# Fitting a minibinder to a glycosyl transferase

How can a small protein cover a greasy patch while satisfying the polar groups around it? This site, on a glycosyl transferase family 28 C-terminal domain-containing protein from Alphaproteobacteria, sets methionines and isoleucines beside arginines, histidines and exposed backbone.

The target sequence: MGASCNIRGAGFSRVSHMIFVVVGTQLPFDRLIRAVDSWCAQSGRGQEVFGQVGRIGPKNYTPQHFEWGGMLDADVFQDKITGADMIVGHAGMGSIITAMSLAKPIVILPRRAHLGEHRNDHQFATVKRLGMRPGIFPAMTEQDLPGLIDQLVDGGYQEGSAKISSFAQDRLIGTVRDFIHGSKL

The starting design, a helical minibinder of 70 residues: MSEQEILKRDLIDIVLEQLRNETGDKYDGVIPAIREILLRAPDEKLISTLEKVFAKVGVSQKVIDDELYA

Folding the sequences together gives this model.
Amino acid sequence: MGASCNIRGAGFSRVSHMIFVVVGTQLPFDRLIRAVDSWCAQSGRGQEVFGQVGRIGPKNYTPQHFEWGGMLDADVFQDKITGADMIVGHAGMGSIITAMSLAKPIVILPRRAHLGEHRNDHQFATVKRLGMRPGIFPAMTEQDLPGLIDQLVDGGYQEGSAKISSFAQDRLIGTVRDFIHGSKL
Amino acid sequence: MSEQEILKRDLIDIVLEQLRNETGDKYDGVIPAIREILLRAPDEKLISTLEKVFAKVGVSQKVIDDELYA
Repeated sequence: MGASCNIRGAGFSRVSHMIFVVVGTQLPFDRLIRAVDSWCAQSGRGQEVFGQVGRIGPKNYTPQHFEWGGMLDADVFQDKITGADMIVGHAGMGSIITAMSLAKPIVILPRRAHLGEHRNDHQFATVKRLGMRPGIFPAMTEQDLPGLIDQLVDGGYQEGSAKISSFAQDRLIGTVRDFIHGSKL
Repeated sequence: MSEQEILKRDLIDIVLEQLRNETGDKYDGVIPAIREILLRAPDEKLISTLEKVFAKVGVSQKVIDDELYA
């Protein structure tokens, strides 16, 4: 096993979590992980969060308030992401495409080159080009994360469309409805 | 066109822009064909199809991992 933490059934709850955190499999993303961990500490909702935090080393941030693994085996990853109600992650195309294919909302924070988080700013360009649209909730910086997570977990996305950006929420609802009717009811 | 199909098209175009950034104009002649292949792929196979395209045109596994794998 090359990963620092192999979590396939051995040391982690098999209970589904509301929030799946994903930063890919290669690069740590301390800025994201620290922000999510802080939200867990302040909200007391860390039991609803599971994260794949990547290949972290001794100098990287280690989550204190939510269950996590470094690199998940494929079956564990699939179980966690399909079981989650929402995703919080880096703005990697794989994560965004996976969220789309599962019809799950995703909060995305872009890695930044000037912070040493990625070799270029492609994730930032992705976030800017996508903007807010059905299922996509961009955080321009980590300071946006608590509000976006609160919006989604408090049911604004699911309960009060008039109290949330009605354009983005209405388009997401319509997209899910169209997908269901196009495939099955 | 559904909002999910609009999003899929935008994601494909972002990825093809990434491909062009990695390879320059070397594959410009086949980009339209690649785009049609990706548009026709089932959503659940889109990532694996993208990986195959990136590998075939010589994009390194590090770039593939950084851009495509969660």

Every structure and binding change here is a computational prediction, not an experimental observation. Each round mutates the best design so far and is judged against it.

1. What happens with proline in place of Val15, a residue of the binder's first helix that rests against the target's Met93? The mutation is predicted to impair binding severely. No reliable bound arrangement emerges, probably because proline, lacking a backbone NH, disrupts the helix. Valine stays.

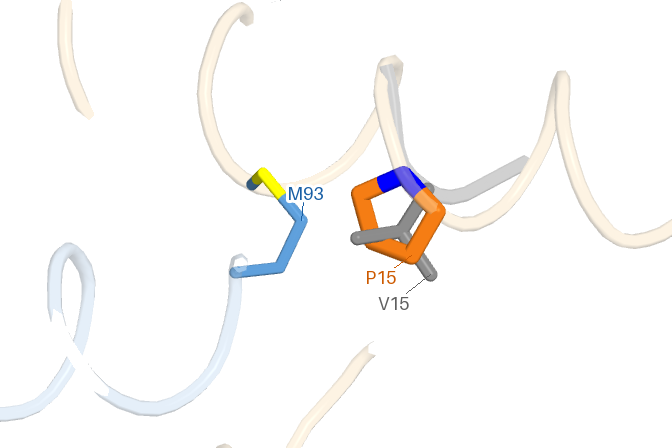
Proline (orange) in place of Val15 (gray), overlaid on the earlier design's pose beside target Met93 (blue). Only one of the repeated predictions is pictured each time, with dashes for its possible hydrogen bonds; some don't hold up in repeat predictions, and the text doesn't count them.

2. Can the same helix take aspartate in place of Ile14, which lies against the target's Met93, Arg129 and Leu130? This is predicted to be very harmful, and the binder cannot be placed with confidence. Although an arginine is nearby, burying a charge beside methionine and leucine likely costs too much.

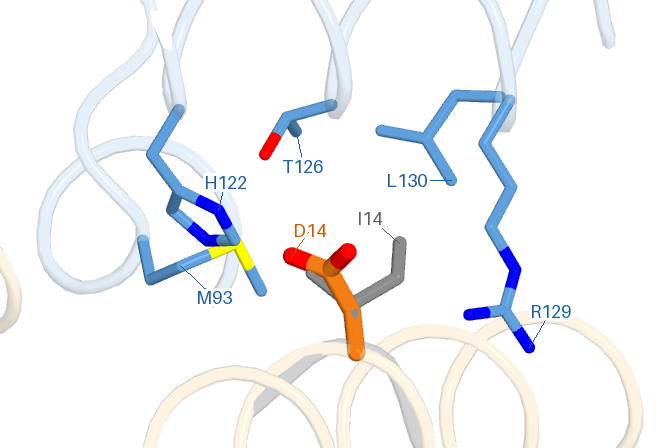
Aspartate in place of Ile14, overlaid on the earlier pose with target Met93, His122, Thr126, Arg129 and Leu130.

3. What of glutamate in place of Asp66, which meets the target's His118 from the binder's fourth helix? The change is predicted to improve binding and is carried forward. The longer acid only grazes His118, and the binder's Gln4 eases away from the target's Met100, so the contacts do not explain the gain.

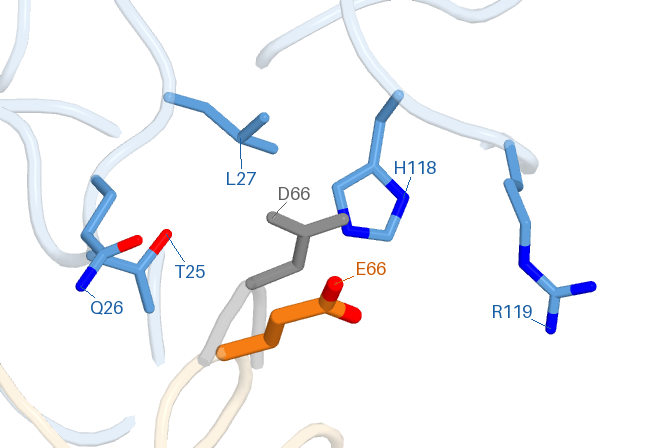
Glutamate in place of Asp66, with target Thr25, Gln26, Leu27, His118 and Arg119.

4. How does the binder fare with aspartate in place of Asn21, a first-helix residue that just brushes the target's His122? This mutation is predicted to be helpful and is kept. Asp21 lies against His122 and hydrogen-bonds to it, perhaps because a carboxylate is a stronger acceptor than an amide. The binder's Gln18 also gains contact with His122 and a hydrogen bond to target Thr126, while its Glu66 reaches target Leu27.

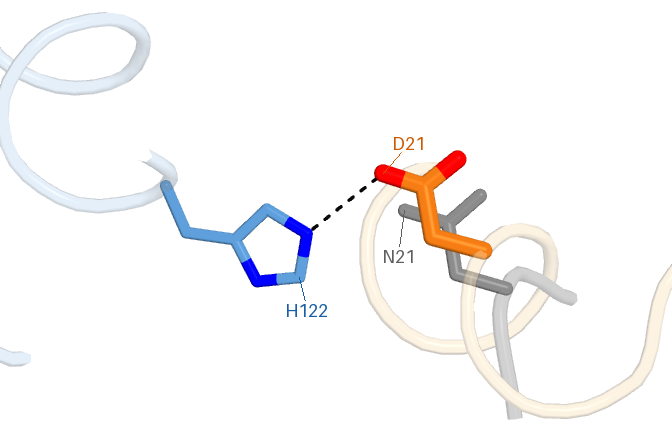
Aspartate in place of Asn21, beside target His122.

5. With the binder's Gln18 touching His122 and hydrogen-bonding to Thr126 on the target, what does methionine in place of Gln18 do? It is predicted to impair binding. Methionine touches the target's Met93 and His122, but the hydrogen bond is gone, and the added greasy contact apparently does not repay that loss.

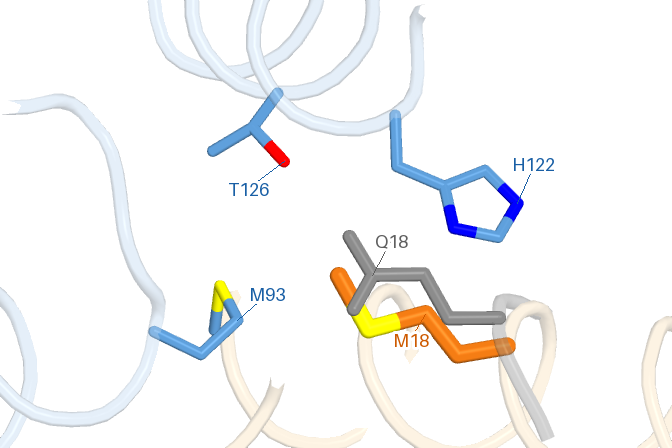
Methionine in place of Gln18, with target Met93, His122 and Thr126.

6. Near the start of the first helix, what follows from glutamate in place of Gln4, which only skims the target's Met100? The swap is predicted to be very harmful. Glu4 finds no lasting partner and the binder's Lys8 leaves Met100, while its Leu68 gains a backbone hydrogen bond with target Gly94. The added charge may be unwelcome, but these contacts hardly explain so large an effect.

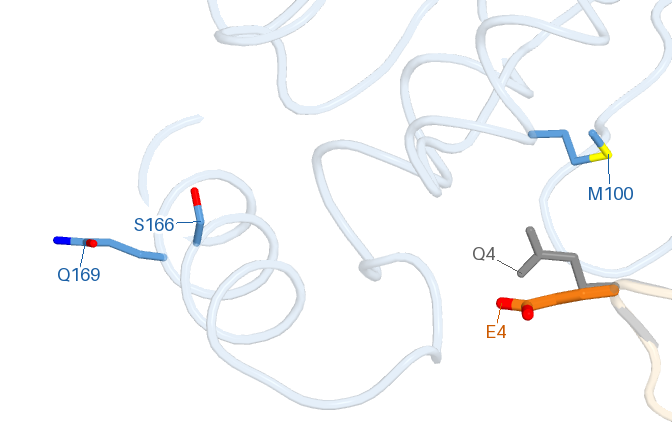
Glutamate in place of Gln4, with target Met100, Ser166 and Gln169.

7. What about glycine in place of Gln18, the binder's partner for target His122 and Thr126? This is predicted to impair binding greatly. Gly18 holds no steady contact, and the binder shifts, gaining backbone hydrogen bonds near its tail but losing contacts with the target's Met93, Met100 and Leu27. Like methionine, glycine forfeits the bond to Thr126. It also gives up His122 and may loosen the helix, which could explain the larger penalty.

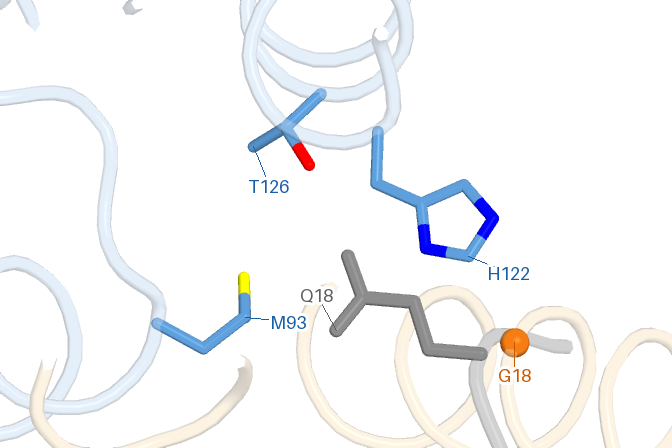
Glycine in place of Gln18, with target Met93, His122 and Thr126.

8. How does the fourth helix respond to asparagine in place of Tyr69, which leans on the target's Thr25? The mutation is predicted to be highly harmful. Asn69 scarcely reaches target Gly24. New hydrogen bonds form to the target's His118 and Gln52, but the binder's Gln18 and Asp21 lose theirs to Thr126 and His122. The large ring may therefore help seat the whole binder.

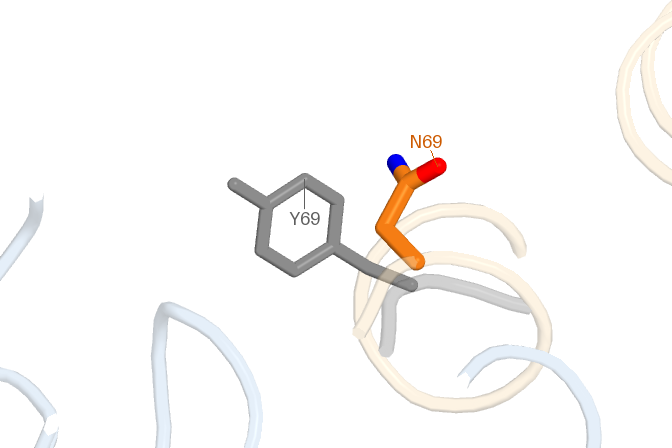
Asparagine in place of Tyr69, with the old binder overlaid on the new pose and no target residue near enough to draw.

9. What comes of glutamine in place of Ile14, amid the target's Met93, Arg129 and Leu130? It is predicted to impair binding severely, leaving no trustworthy model of the complex. Since a neutral amide fares poorly just as aspartate does, the likely problem is polarity where the target favors a hydrocarbon, and not charge alone.

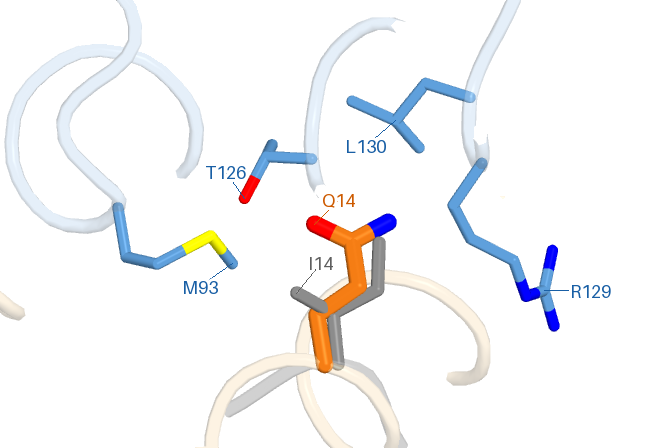
Glutamine in place of Ile14, overlaid on the earlier pose with target Met93, Thr126, Arg129 and Leu130.

10. In the binder's third helix, what is the effect of glutamate in place of Leu46, which sits against the target's Ile97? The change is predicted to be very harmful, and no dependable placement results. A carboxylate here would probably have to shed water against a surface that offers no hydrogen bonds in return.

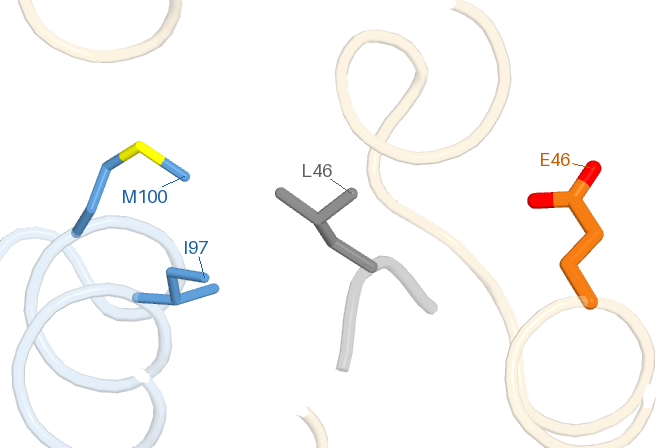
Glutamate in place of Leu46, overlaid on the earlier pose with target Ile97 and Met100.

11. The binder's Leu11 nestles among the target's Met93, Ile96, Ile97, Met100 and Leu130, so how does isoleucine in place of Leu11 compare? It is predicted to impair binding. Ile11 keeps Met93, Ile96 and Ile97 but misses Met100 and Leu130, and the binder's Gln18 loses its bond to Thr126. Branching closer to the backbone seems to cover this patch less fully, even with the same atoms.

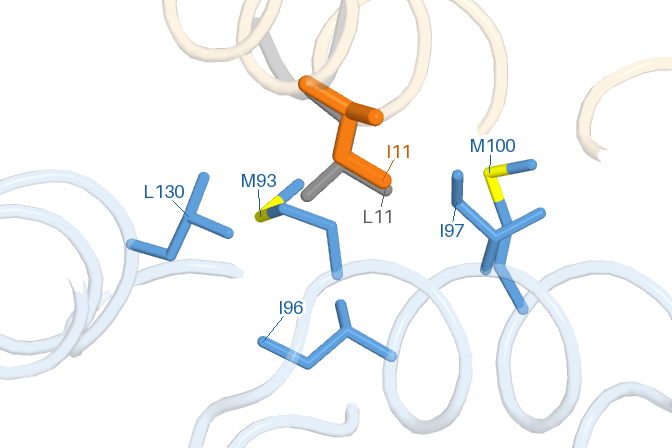
Isoleucine in place of Leu11, with target Met93, Ile96, Ile97, Met100 and Leu130.

12. What if the binder takes phenylalanine in place of Ile14, tyrosine in place of Glu22 and histidine in place of Asp65 together? Beforehand, Ile14 touches the target's Met93, Arg129 and Leu130, Glu22 forms a salt bridge with its Arg119, and Asp65 meets its Gln26. The combination is predicted to be very harmful. Phe14 lies against target Ala125, Thr126 and Arg129, Tyr22 trades the salt bridge for contact with target His122, and His65 stays on Gln26. Leaving Met93 and Leu130 may matter, but no single mutation can be blamed.

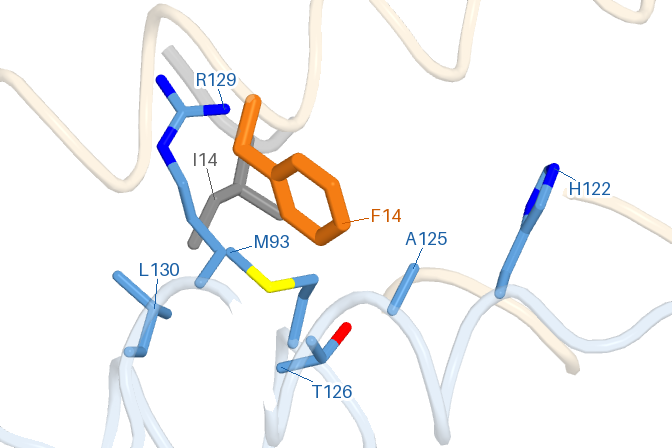
Phenylalanine in place of Ile14, with target Met93, His122, Ala125, Thr126, Arg129 and Leu130.

13. What if it takes leucine in place of Ile47, isoleucine in place of Leu50 and valine in place of Glu67? In the third helix, Ile47 covers the target's Gly94 and Ile97, and Leu50 grazes Ile97. Glu67 shares a backbone hydrogen bond with target Met93 and a salt bridge with target Arg119. The set is predicted to improve binding and is carried forward. Leu47 retains only Gly94, Ile50 still grazes Ile97, and Val67 merely brushes Met93. The binder shifts, giving up some contact with target Met100 and Ser101. Its Glu66 now hydrogen-bonds to target His118, and its Leu68 and Tyr69 pair backbone to backbone with target Gly94 and Thr25. That pairing may contribute, but it also appears in round 7 and so cannot be sufficient. No one mutation can take the credit.

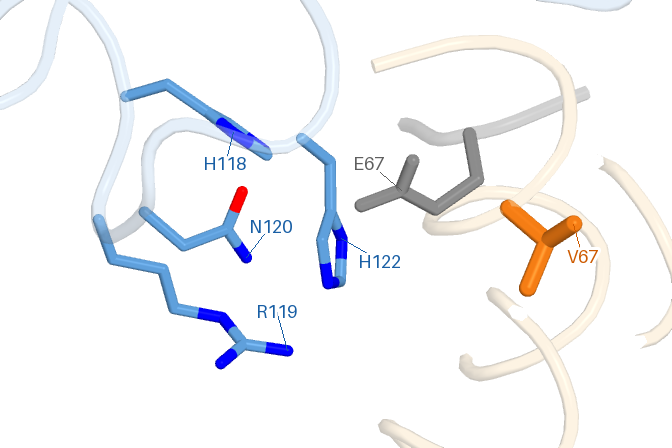
Valine in place of Glu67, with target His118, Arg119, Asn120 and His122.

14. How does alanine in place of Glu22, a salt-bridge partner of the target's Arg119, affect the design? It is predicted to be harmless, with no clear gain, so glutamate stays. Ala22 makes no lasting contact, and the binder's Glu66 and Ala70 lose hydrogen bonds, while its Leu46 and Leu47 gain contact with target Met100 and Ile97 respectively. These changes may cancel, or the salt bridge may add little.

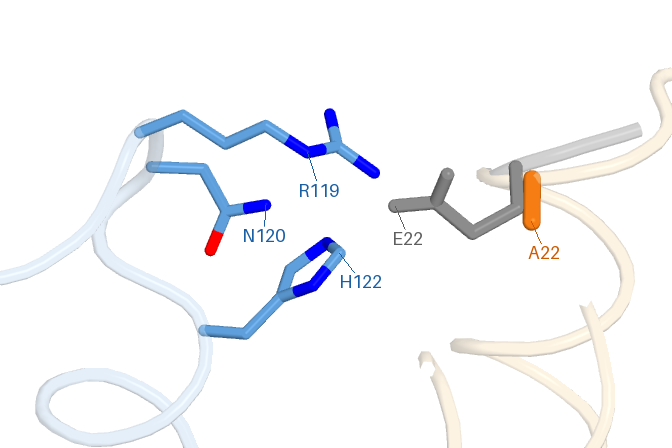
Alanine in place of Glu22, with target Arg119, Asn120 and His122.

15. What results from threonine in place of Ile6, a first-helix residue in faint contact with the target's Arg133? Binding is predicted to stay about the same, and isoleucine is retained. Thr6 touches Arg133 just as lightly, which suggests that this position contributes little to the interface.

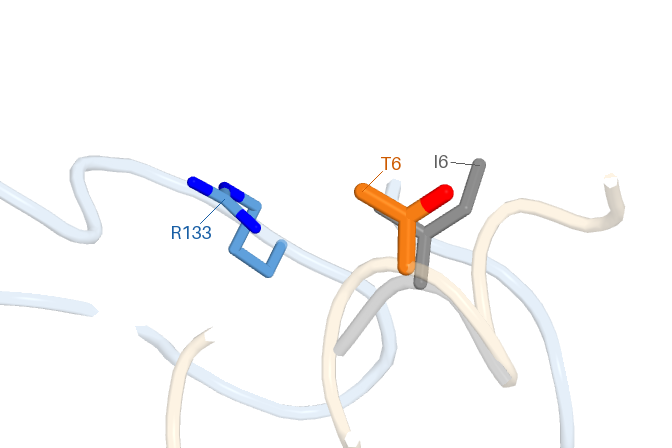
Threonine in place of Ile6, beside target Arg133.

The best design overall combines Asp21, Leu47, Ile50, Glu66 and Val67, from rounds 3, 4 and 13. Together they are predicted to improve binding greatly over the start, and the interface is modelled with confidence.

Its sequence: MSEQEILKRDLIDIVLEQLRDETGDKYDGVIPAIREILLRAPDEKLLSTIEKVFAKVGVSQKVIDEVLYA

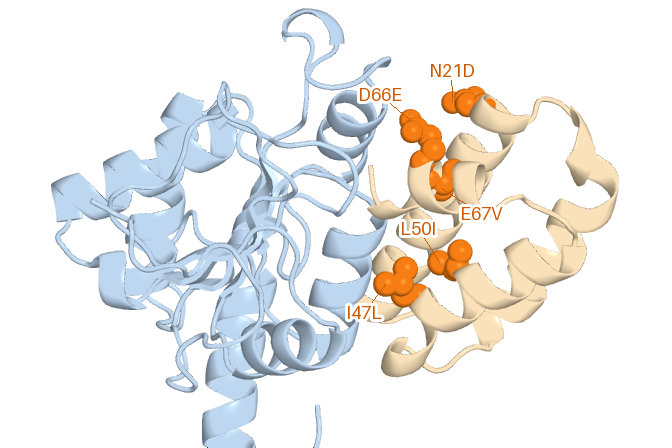
The whole final complex, with the target pale blue, the binder pale orange and side chains that differ from the start as orange spheres.

So what does this target want from a binder? The predictions favor an aliphatic core over the target's Met93, Ile96, Ile97, Met100 and Leu130, supplied by the binder's Leu11, Ile14, Val15 and Leu46. Shape counts as well, with leucine preferred to isoleucine at position 11.

Around that core, they favor hydrogen-bonding side chains, Gln18 and Asp21, facing the target's Thr126 and His122. Near the binder's tail they favor glutamate at 66 and tyrosine at 69, while Leu47, Ile50 and Val67 are supported only as a set. The binder's Asp10 and Glu17 pair with target Arg133 and Arg129, though neither is tested, and positions 6 and 22 each tolerate the single mutation tried. The predictions argue against polar side chains at 14, glutamate at 4 or 46, and proline or glycine along the binding face of the first helix.